The target is an ABC-2 type transport system ATP-binding protein from Actinomycetes: MTTSVRVTGLVKRHGRRLVLDGLDLSIGTGVTGLLGPNGAGKSTLLRCLATTLAPDTGSIRALGLDPARRDERTELRRRLGYLPQEPGPYPHFTAFDLVDYVAILKDMTDRRSRHREVRRVLAEVDLTDRAATRVRRLSGGMRRRLALAQALLGAPELLVLDEPTVGLDPEQRMRFRALVSRLGESRTVLLSTHQTEDVAALCERVVVLAGGRVAFDGTPAELAAVAAGHVWITASRPSGGLFWRTADGRYRVLDQRPPAAEPAEPSIEDGYLRCLGAAG

The starting design is a 72-residue minibinder: DLKKDLKEHFDDFGKRTAKDFPLKKEGVYSQKLTFYSYSPDMDGEYETDVKRFYDKNGKFKKVEVKITKIKN

The predicted pose of the binder on its target:
């Protein structure tokens, strides 16, 4: 596997709170999902990779570049696209205005070539017909695709996407996933999510983050397999453990086998929950 | 020159959208926008203040753009 990003011993504090705790991570071409609960350090890690936040200690190597070095950080930023969790509120910008603005911030100084690039990325996310539309009048799904368009400026080799599907209805989420899947065919894409459905639908590799450390790193199938032999179905309400009642009136139980329970096939969610329990 | 390009962009934007910021009389409407710049010359977080000036009849006069770094 060719490694696009390598993180070694990464530490970051916000005040006295240790958010990244000696984190090690390697990522290659394709779509990698960063899964974990809110507060697990996902956004902090992504901001460090996007070079908008400096870690306290440890190292990052991205596309062969060390962002701790100013000249290499500048070059990495040219080859990096970043979609932050909360896109800026520019209600009176048109879609074109927003992307053109970001292109200027990325030092695209020639007006003609910059406008050509803006049109290219808008087309890539299927927003050509909305270029003159105000951001405030775009649907939530269109605003998310617009945010992705700005991240695509300059044809970056590395895409860092922070919670890109949050707030989308199921149809919008499926359309967005299709777009990200296409981009991952030739790029390194790292996206954060707290929803196992995004991992199942989209990711070739998943990393579970818990307590500022990697709790799991593998394929979605391998994640599900973490719960192999630990999932049970029973007719009687369990006395403890993590469980819920299924639509057929039975109970699905993780870890502790209830009396007279049948084994069940593990899901990605089962494996994920087990990783979170083991991390504590 | 990044600052020149940003000022040009916001000047054009401010003029094109003046009708979306109605004034009842003479005055100034200040629109503030924050952004993060990746440029080596302007690395970090900034605020752009787009000021639209109107005469006593509410007719648009001009735009002035000021860009200031946000200190952490």
């Amino acid at each position: 596997m060719t490694t696009s990003v390598r993180v070694t011993g990464l530490v970051k504090r916000h005040g006295r709170r240790l958010v990244l705790d000696g984190l090690d991570l390697s990522i290659g071409t394709g779509v990698t999902g960063l899964l974990g609960p809110n507060g697990a350090g996902k956004s902090t890690l992504l901001r460090c990779l996007a070079t908008t936040l400096a870690p306290d200690t440890g190292s990052i190597r991205a596309l062969g570049l060390d962002p701790a070095r100013r000249d290499e950080r500048t070059e990495l930023r040219r080859r990096l696209g970043y979609l932050p969790q909360e896109p800026g509120p520019y209600p009176h910008f048109t879609a074109f205005d927003l992307v053109d603005y970001v292109a200027i911030l990325k030092d695209m100084t020639d007006r003609r070539s910059r406008h050509r690039e803006v049109r290219r990325v808008l087309a890539e996310v299927d927003l050509t017909d909305r270029a003159a539309t105000r951001v405030r009048r775009l649907s939530g799904g269109m605003r998310r695709r617009l945010a992705l368009a700005q991240a695509l400026l300059g044809a970056p080799e590395l895409l860092v996407l922070d919670e890109p599907t949050v707030g989308l209805d199921p149809e919008q989420r499926m359309r967005f996933r299709a777009l990200v899947s296409r981009l991952g065919e030739s790029r390194t894409v790292l996206l954060s999510t707290h929803q196992t459905e995004d991992v199942a639908a989209l990711c070739e590799r998943v990393v579970v983050l818990a307590g500022g450390r990697v709790a799991f790193d593998g394929t979605p199938a391998e994640l599900a397999a973490v719960a192999a032999g630990h999932v049970w179905i029973t007719a009687s309400r369990p006395s403890g453990g993590l469980f819920w009642r299924t639509a057929d009136g039975r109970y699905r139980v993780l870890d502790q086998r209830p009396p007279a329970a049948e084994p069940a096939e593990p899901s990605i969610e089962d494996g994920y929950l087990r990783c979170l329990g083991a991390a504590g | 020159d990044l600052k020149k390009d940003l000022k040009e962009h916001f000047d054009d934007f401010g003029k094109r959208t003046a009708k979306d910021f109605p004034l009842k009389k003479e005055g100034v409407y200040s629109q503030k926008l924050t952004f993060y710049s990746y440029s080596p010359d302007m690395d970090g977080e900034y605020e752009t203040d787009v000021k639209r000036f109107y005469d006593k009849n509410g007719k648009f006069k001009k735009v002035e753009v000021k860009i200031t770094k946000i200190k952490n």

The site centres on target residues F93, Y101, I104 and L105, with H92 and the charged D97, D100, R77, R114 and R134 around them. The binder meets it with its first helix, its first strand and nearby loops. All structures and binding effects described here are computed predictions, not measurements. Each mutant is made from, and compared with, the best design so far, called the incumbent.

## Mutant 1: D5E

The D5E mutant is predicted to bind more strongly than the starting design. In the binder's helix, D5 only grazes target I104 and T109, whereas E5 rests against both and forms a salt bridge with target R114. The extra methylene probably supplies the reach. Although binder H9 loses a hydrogen bond to target D100, the substitution is carried forward.

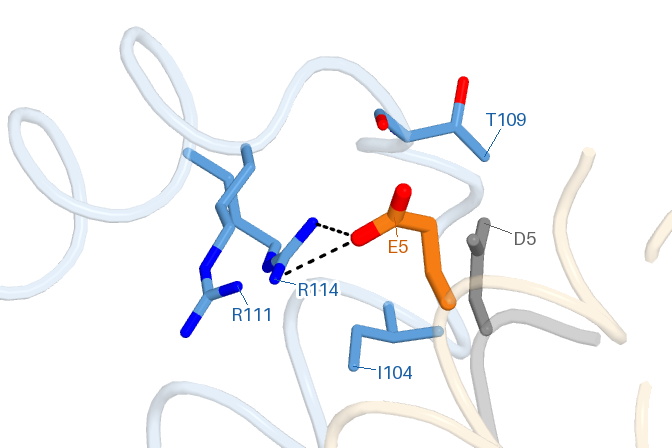
D5E, with the old side chain in gray, the new one in orange and target I104, T109, R111 and R114 in blue. Here and below, any dashes link polar atoms that lie close in one sampled model; the text counts only contacts that most of the models share.

## Mutant 2: L6F

Taken on its own, L6F appears to disfavor binding in the prediction. Helix residue L6 sits against target Y101, I104 and L105. A rigid ring may fit poorly there, but the mutant cannot be placed reliably, so the cause is uncertain. L6 stays.

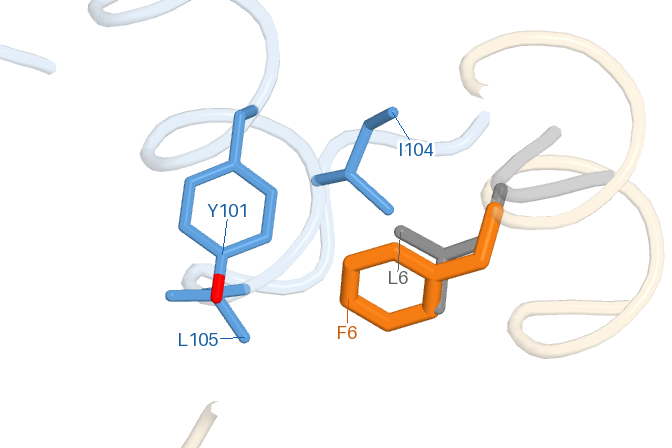
L6F with target Y101, I104 and L105.

## Mutant 3: R16E

R16E pushes predicted binding downward. On the helix, R16 forms a salt bridge with target D97, and glutamate replaces it with a presumably repulsive pairing of like charges. Binder H9 regains its hydrogen bond to target D100, while binder E5 loses its packing against target I104. The incumbent stands.

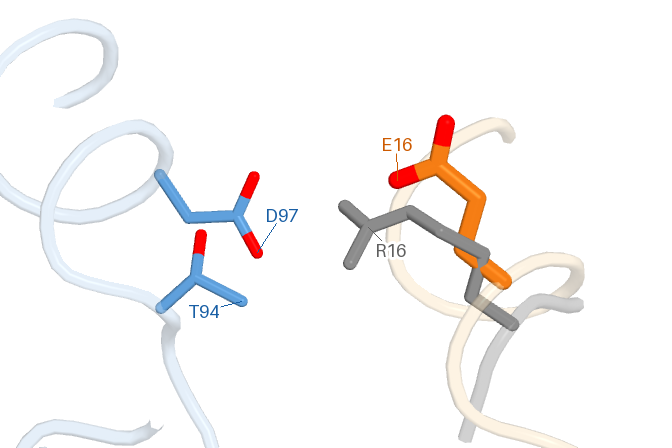
R16E with target T94 and D97.

## Mutant 4: D20Q

For D20Q, computed binding is weaker than the incumbent's. D20, at the end of the helix, pairs with target R134, which the neutral glutamine hardly contacts. Losing this salt bridge seems to outweigh gains elsewhere, where binder L33 meets target F93 and binder D43 pairs with target R77. D20 is retained.

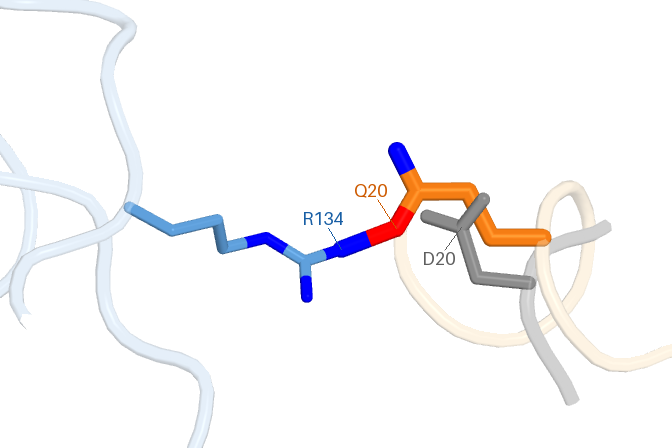
D20Q with target R134, the old binder superimposed on the new pose.

## Mutant 5: D1S

By itself, D1S is predicted to favor binding. Either residue at the binder's N terminus only brushes target T109, so direct contacts do not explain the gain. Removing the charge may act indirectly: binder E5 gains a salt bridge with target R111 and binder H9 a hydrogen bond to target D100, though binder P40 leaves target T74. This mutant becomes the incumbent.

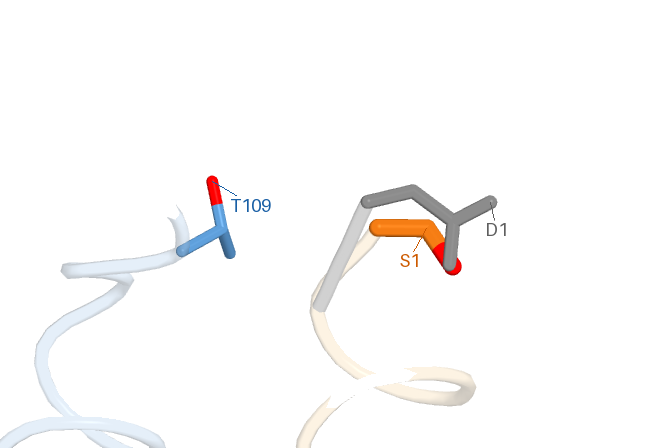
D1S with target T109.

## Mutant 6: Y38L

Y38L drives modelled binding sharply downward. Loop residue Y38 lies against target R77, and a flat aromatic ring may suit the arginine better than a branched leucine does. The mutant's pose is too uncertain to confirm this, and Y38 stays.

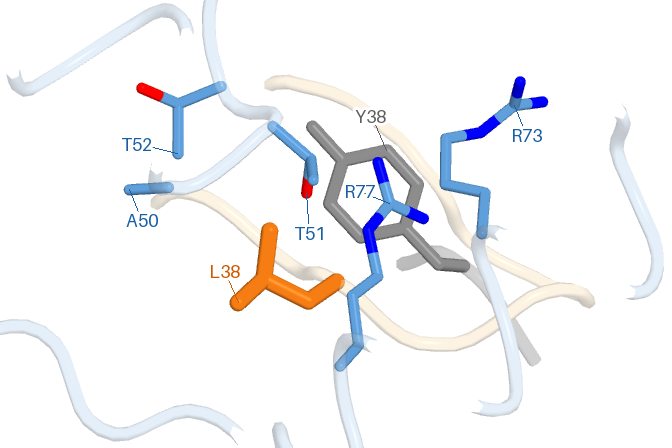
Y38L with target A50, T51, T52, R73 and R77.

## Mutant 7: H9N

The H9N mutant is expected to bind far more weakly than the incumbent. From the helix, H9 contacts target D97, D100, Y101 and I104, with hydrogen bonds to D100 and the D97 backbone. Asparagine keeps only the D100 bond and the I104 contact, suggesting that it is too small to fill this space. It is not adopted.

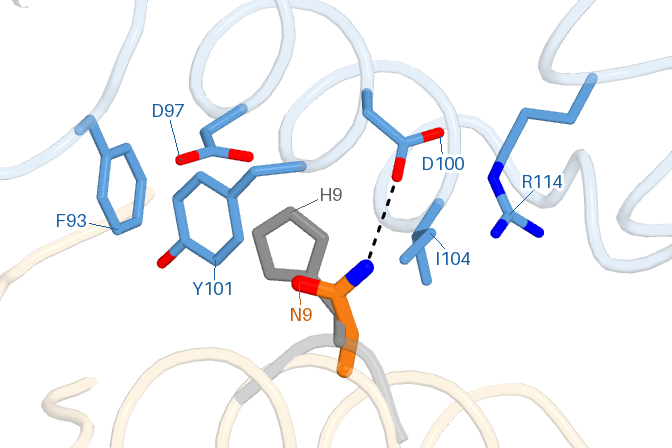
H9N with target F93, D97, D100, Y101, I104 and R114.

## Mutant 8: H9F

On its own, H9F appears to strengthen computed binding. Phenylalanine gives up both of the histidine's hydrogen bonds but lies against the same target residues and adds F93. Together with the asparagine result, this implies that broad packing matters more here than hydrogen bonding. F9 is carried forward.

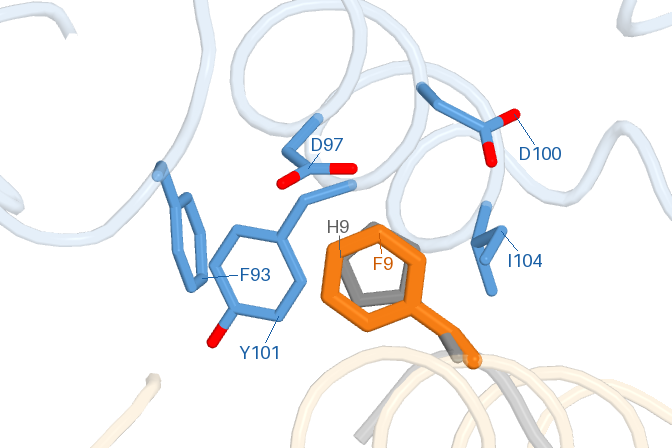
H9F with target F93, D97, D100, Y101 and I104.

## Mutant 9: S39N

S39N leaves predicted binding essentially where it was. Loop residue S39 skims target D107, and asparagine reaches it with a hydrogen bond. That bond may do little more than replace bonds to water. The incumbent keeps S39.

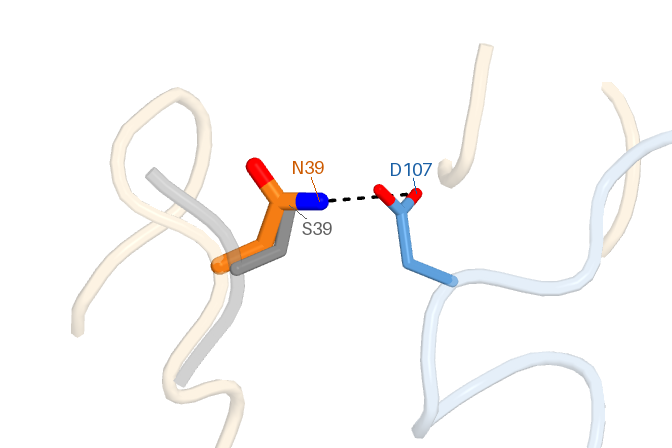
S39N with target D107.

## Mutant 10: L6Y and D43T

With L6Y and D43T together, modelled binding is weaker than the incumbent's. In the helix, Y6 preserves the contacts with target Y101, I104 and L105. In the loop, T43 loses the salt bridge that D43 makes with target R70 in the incumbent and finds no lasting partner. The bulkier ring, the lost charge or both could be responsible, and neither substitution is kept.

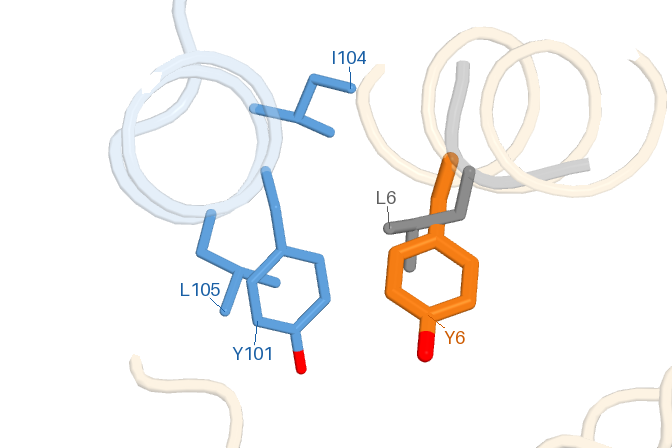
L6Y with target Y101, I104 and L105.

## Mutant 11: F9M and Y38D

Taken together, F9M and Y38D are predicted to disfavor binding. M9 still touches target F93, D97 and I104 but loses D100 and Y101. D38 stays against target R77 and adds a salt bridge to it, while binder P40 loses contact with target T74. Reduced packing at position 9 would fit the earlier mutants, but the two effects cannot be separated. Both substitutions are dropped.

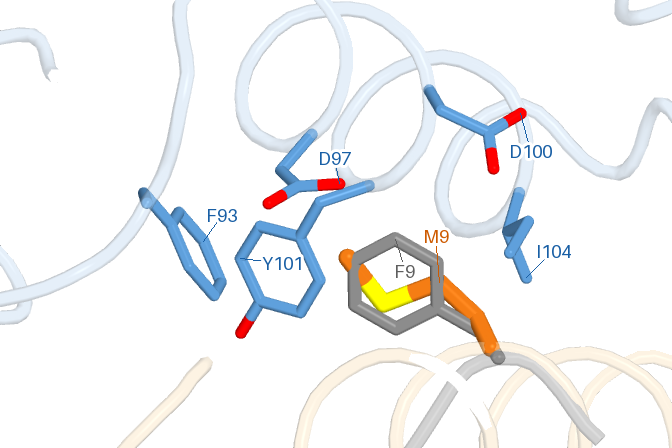
F9M with target F93, D97, D100, Y101 and I104.

## Mutant 12: F35I

F35I pushes computed binding far downward. Strand residue F35 rests on target L105, and isoleucine touches both L105 and Y101. The binder also shifts, bringing its L33, Y38 and D41 against target Y101, K106 and R70, respectively. These added contacts do not explain the loss, though the ring may help to seat the binder in a more favorable pose. F35 stays.

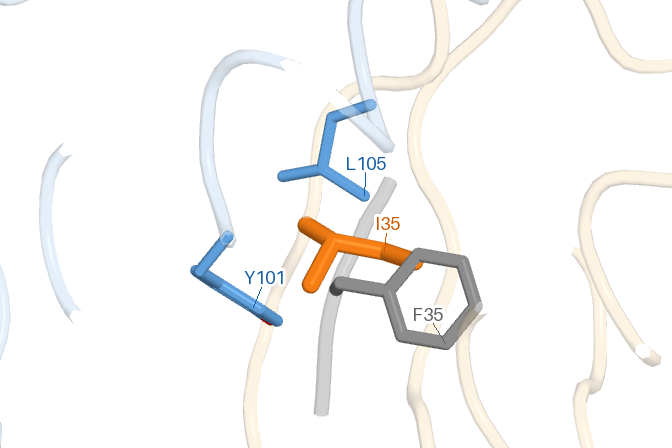
F35I with target Y101 and L105.

## Mutant 13: Y29N and L33F

The mutant combining Y29N and L33F is predicted to bind more strongly than the incumbent. Both positions lie on the first strand, where neither Y29 nor N29 makes persistent contact with the target. L33 lies against target Y90, whereas F33 meets target F93. This aromatic pairing is a plausible source of the gain, but neither substitution is tested alone. Both are carried forward.

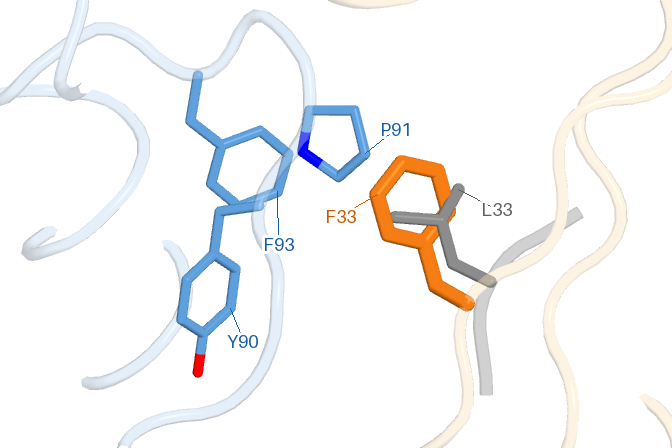
L33F with target Y90, P91 and F93.

## Mutant 14: R16H

In isolation, R16H appears to weaken modelled binding. Histidine trades the salt bridge with target D97 for a hydrogen bond. New contacts from binder L2 to target I104 and from binder E8 to target R111 do not compensate. As with R16E, the result suggests a preference for positive charge, and R16 is retained.

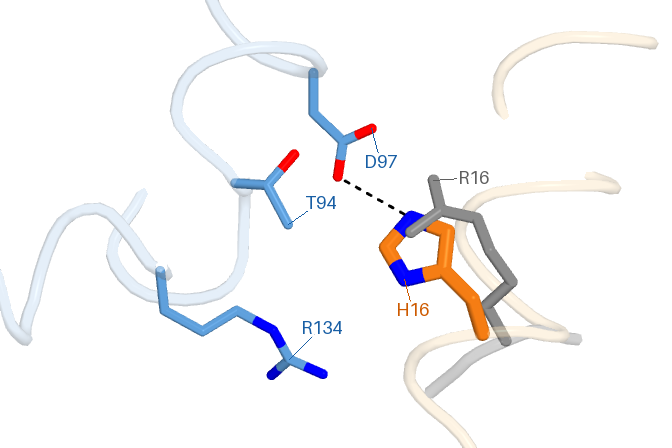
R16H with target T94, D97 and R134.

## Mutant 15: D20Y

D20Y moves predicted binding neither up nor down to any clear extent. D20 touches target H92 and forms a salt bridge with target R134, while tyrosine lies against both. Ring packing may make up for the lost charge in a way that glutamine does not. The incumbent is unchanged.

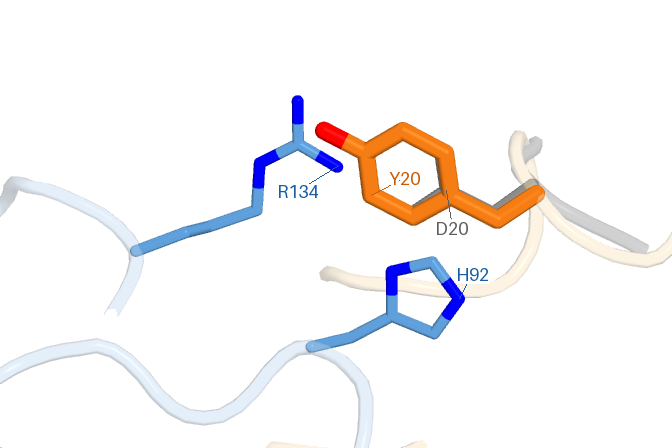
D20Y with target H92 and R134.

## The final design and the target's preferences

The best design is mutant 13, which carries D1S, D5E, H9F, Y29N and L33F and is predicted to bind far more strongly than the start: SLKKELKEFFDDFGKRTAKDFPLKKEGVNSQKFTFYSYSPDMDGEYETDVKRFYDKNGKFKKVEVKITKIKN

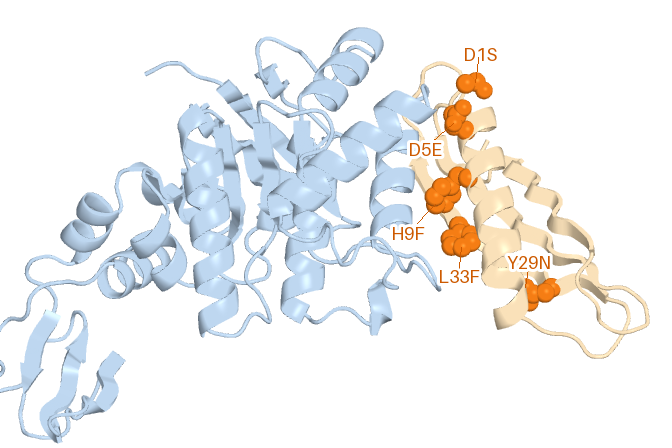
The final complex, with the target in pale blue, the binder in pale orange and side chains that differ from the start as orange spheres.

The predictions favor a largely aromatic binder face over target H92, F93, Y101, I104 and L105. Binder L2, L6, F9, F10 and F13 supply it from the helix, F21 from a loop, and F33 and F35 from the strand, although positions 2, 10, 13 and 21 are untested. Single substitutions support leucine at 6, phenylalanine at 9 and 35, and tyrosine at 38, which in the final model lies on target R77 and hydrogen-bonds to the backbone of target T51.

Around this core, the predictions favor complementary charges: glutamate at binder position 5 for target R114, arginine at 16 for target D97, and aspartate at 20 for target R134, where tyrosine serves about equally well. Serine is preferred to aspartate at position 1. They disfavor phenylalanine at 6, a small polar residue at 9, loss of the positive charge at 16, glutamine at 20, and branched aliphatic replacements for the rings at 35 and 38.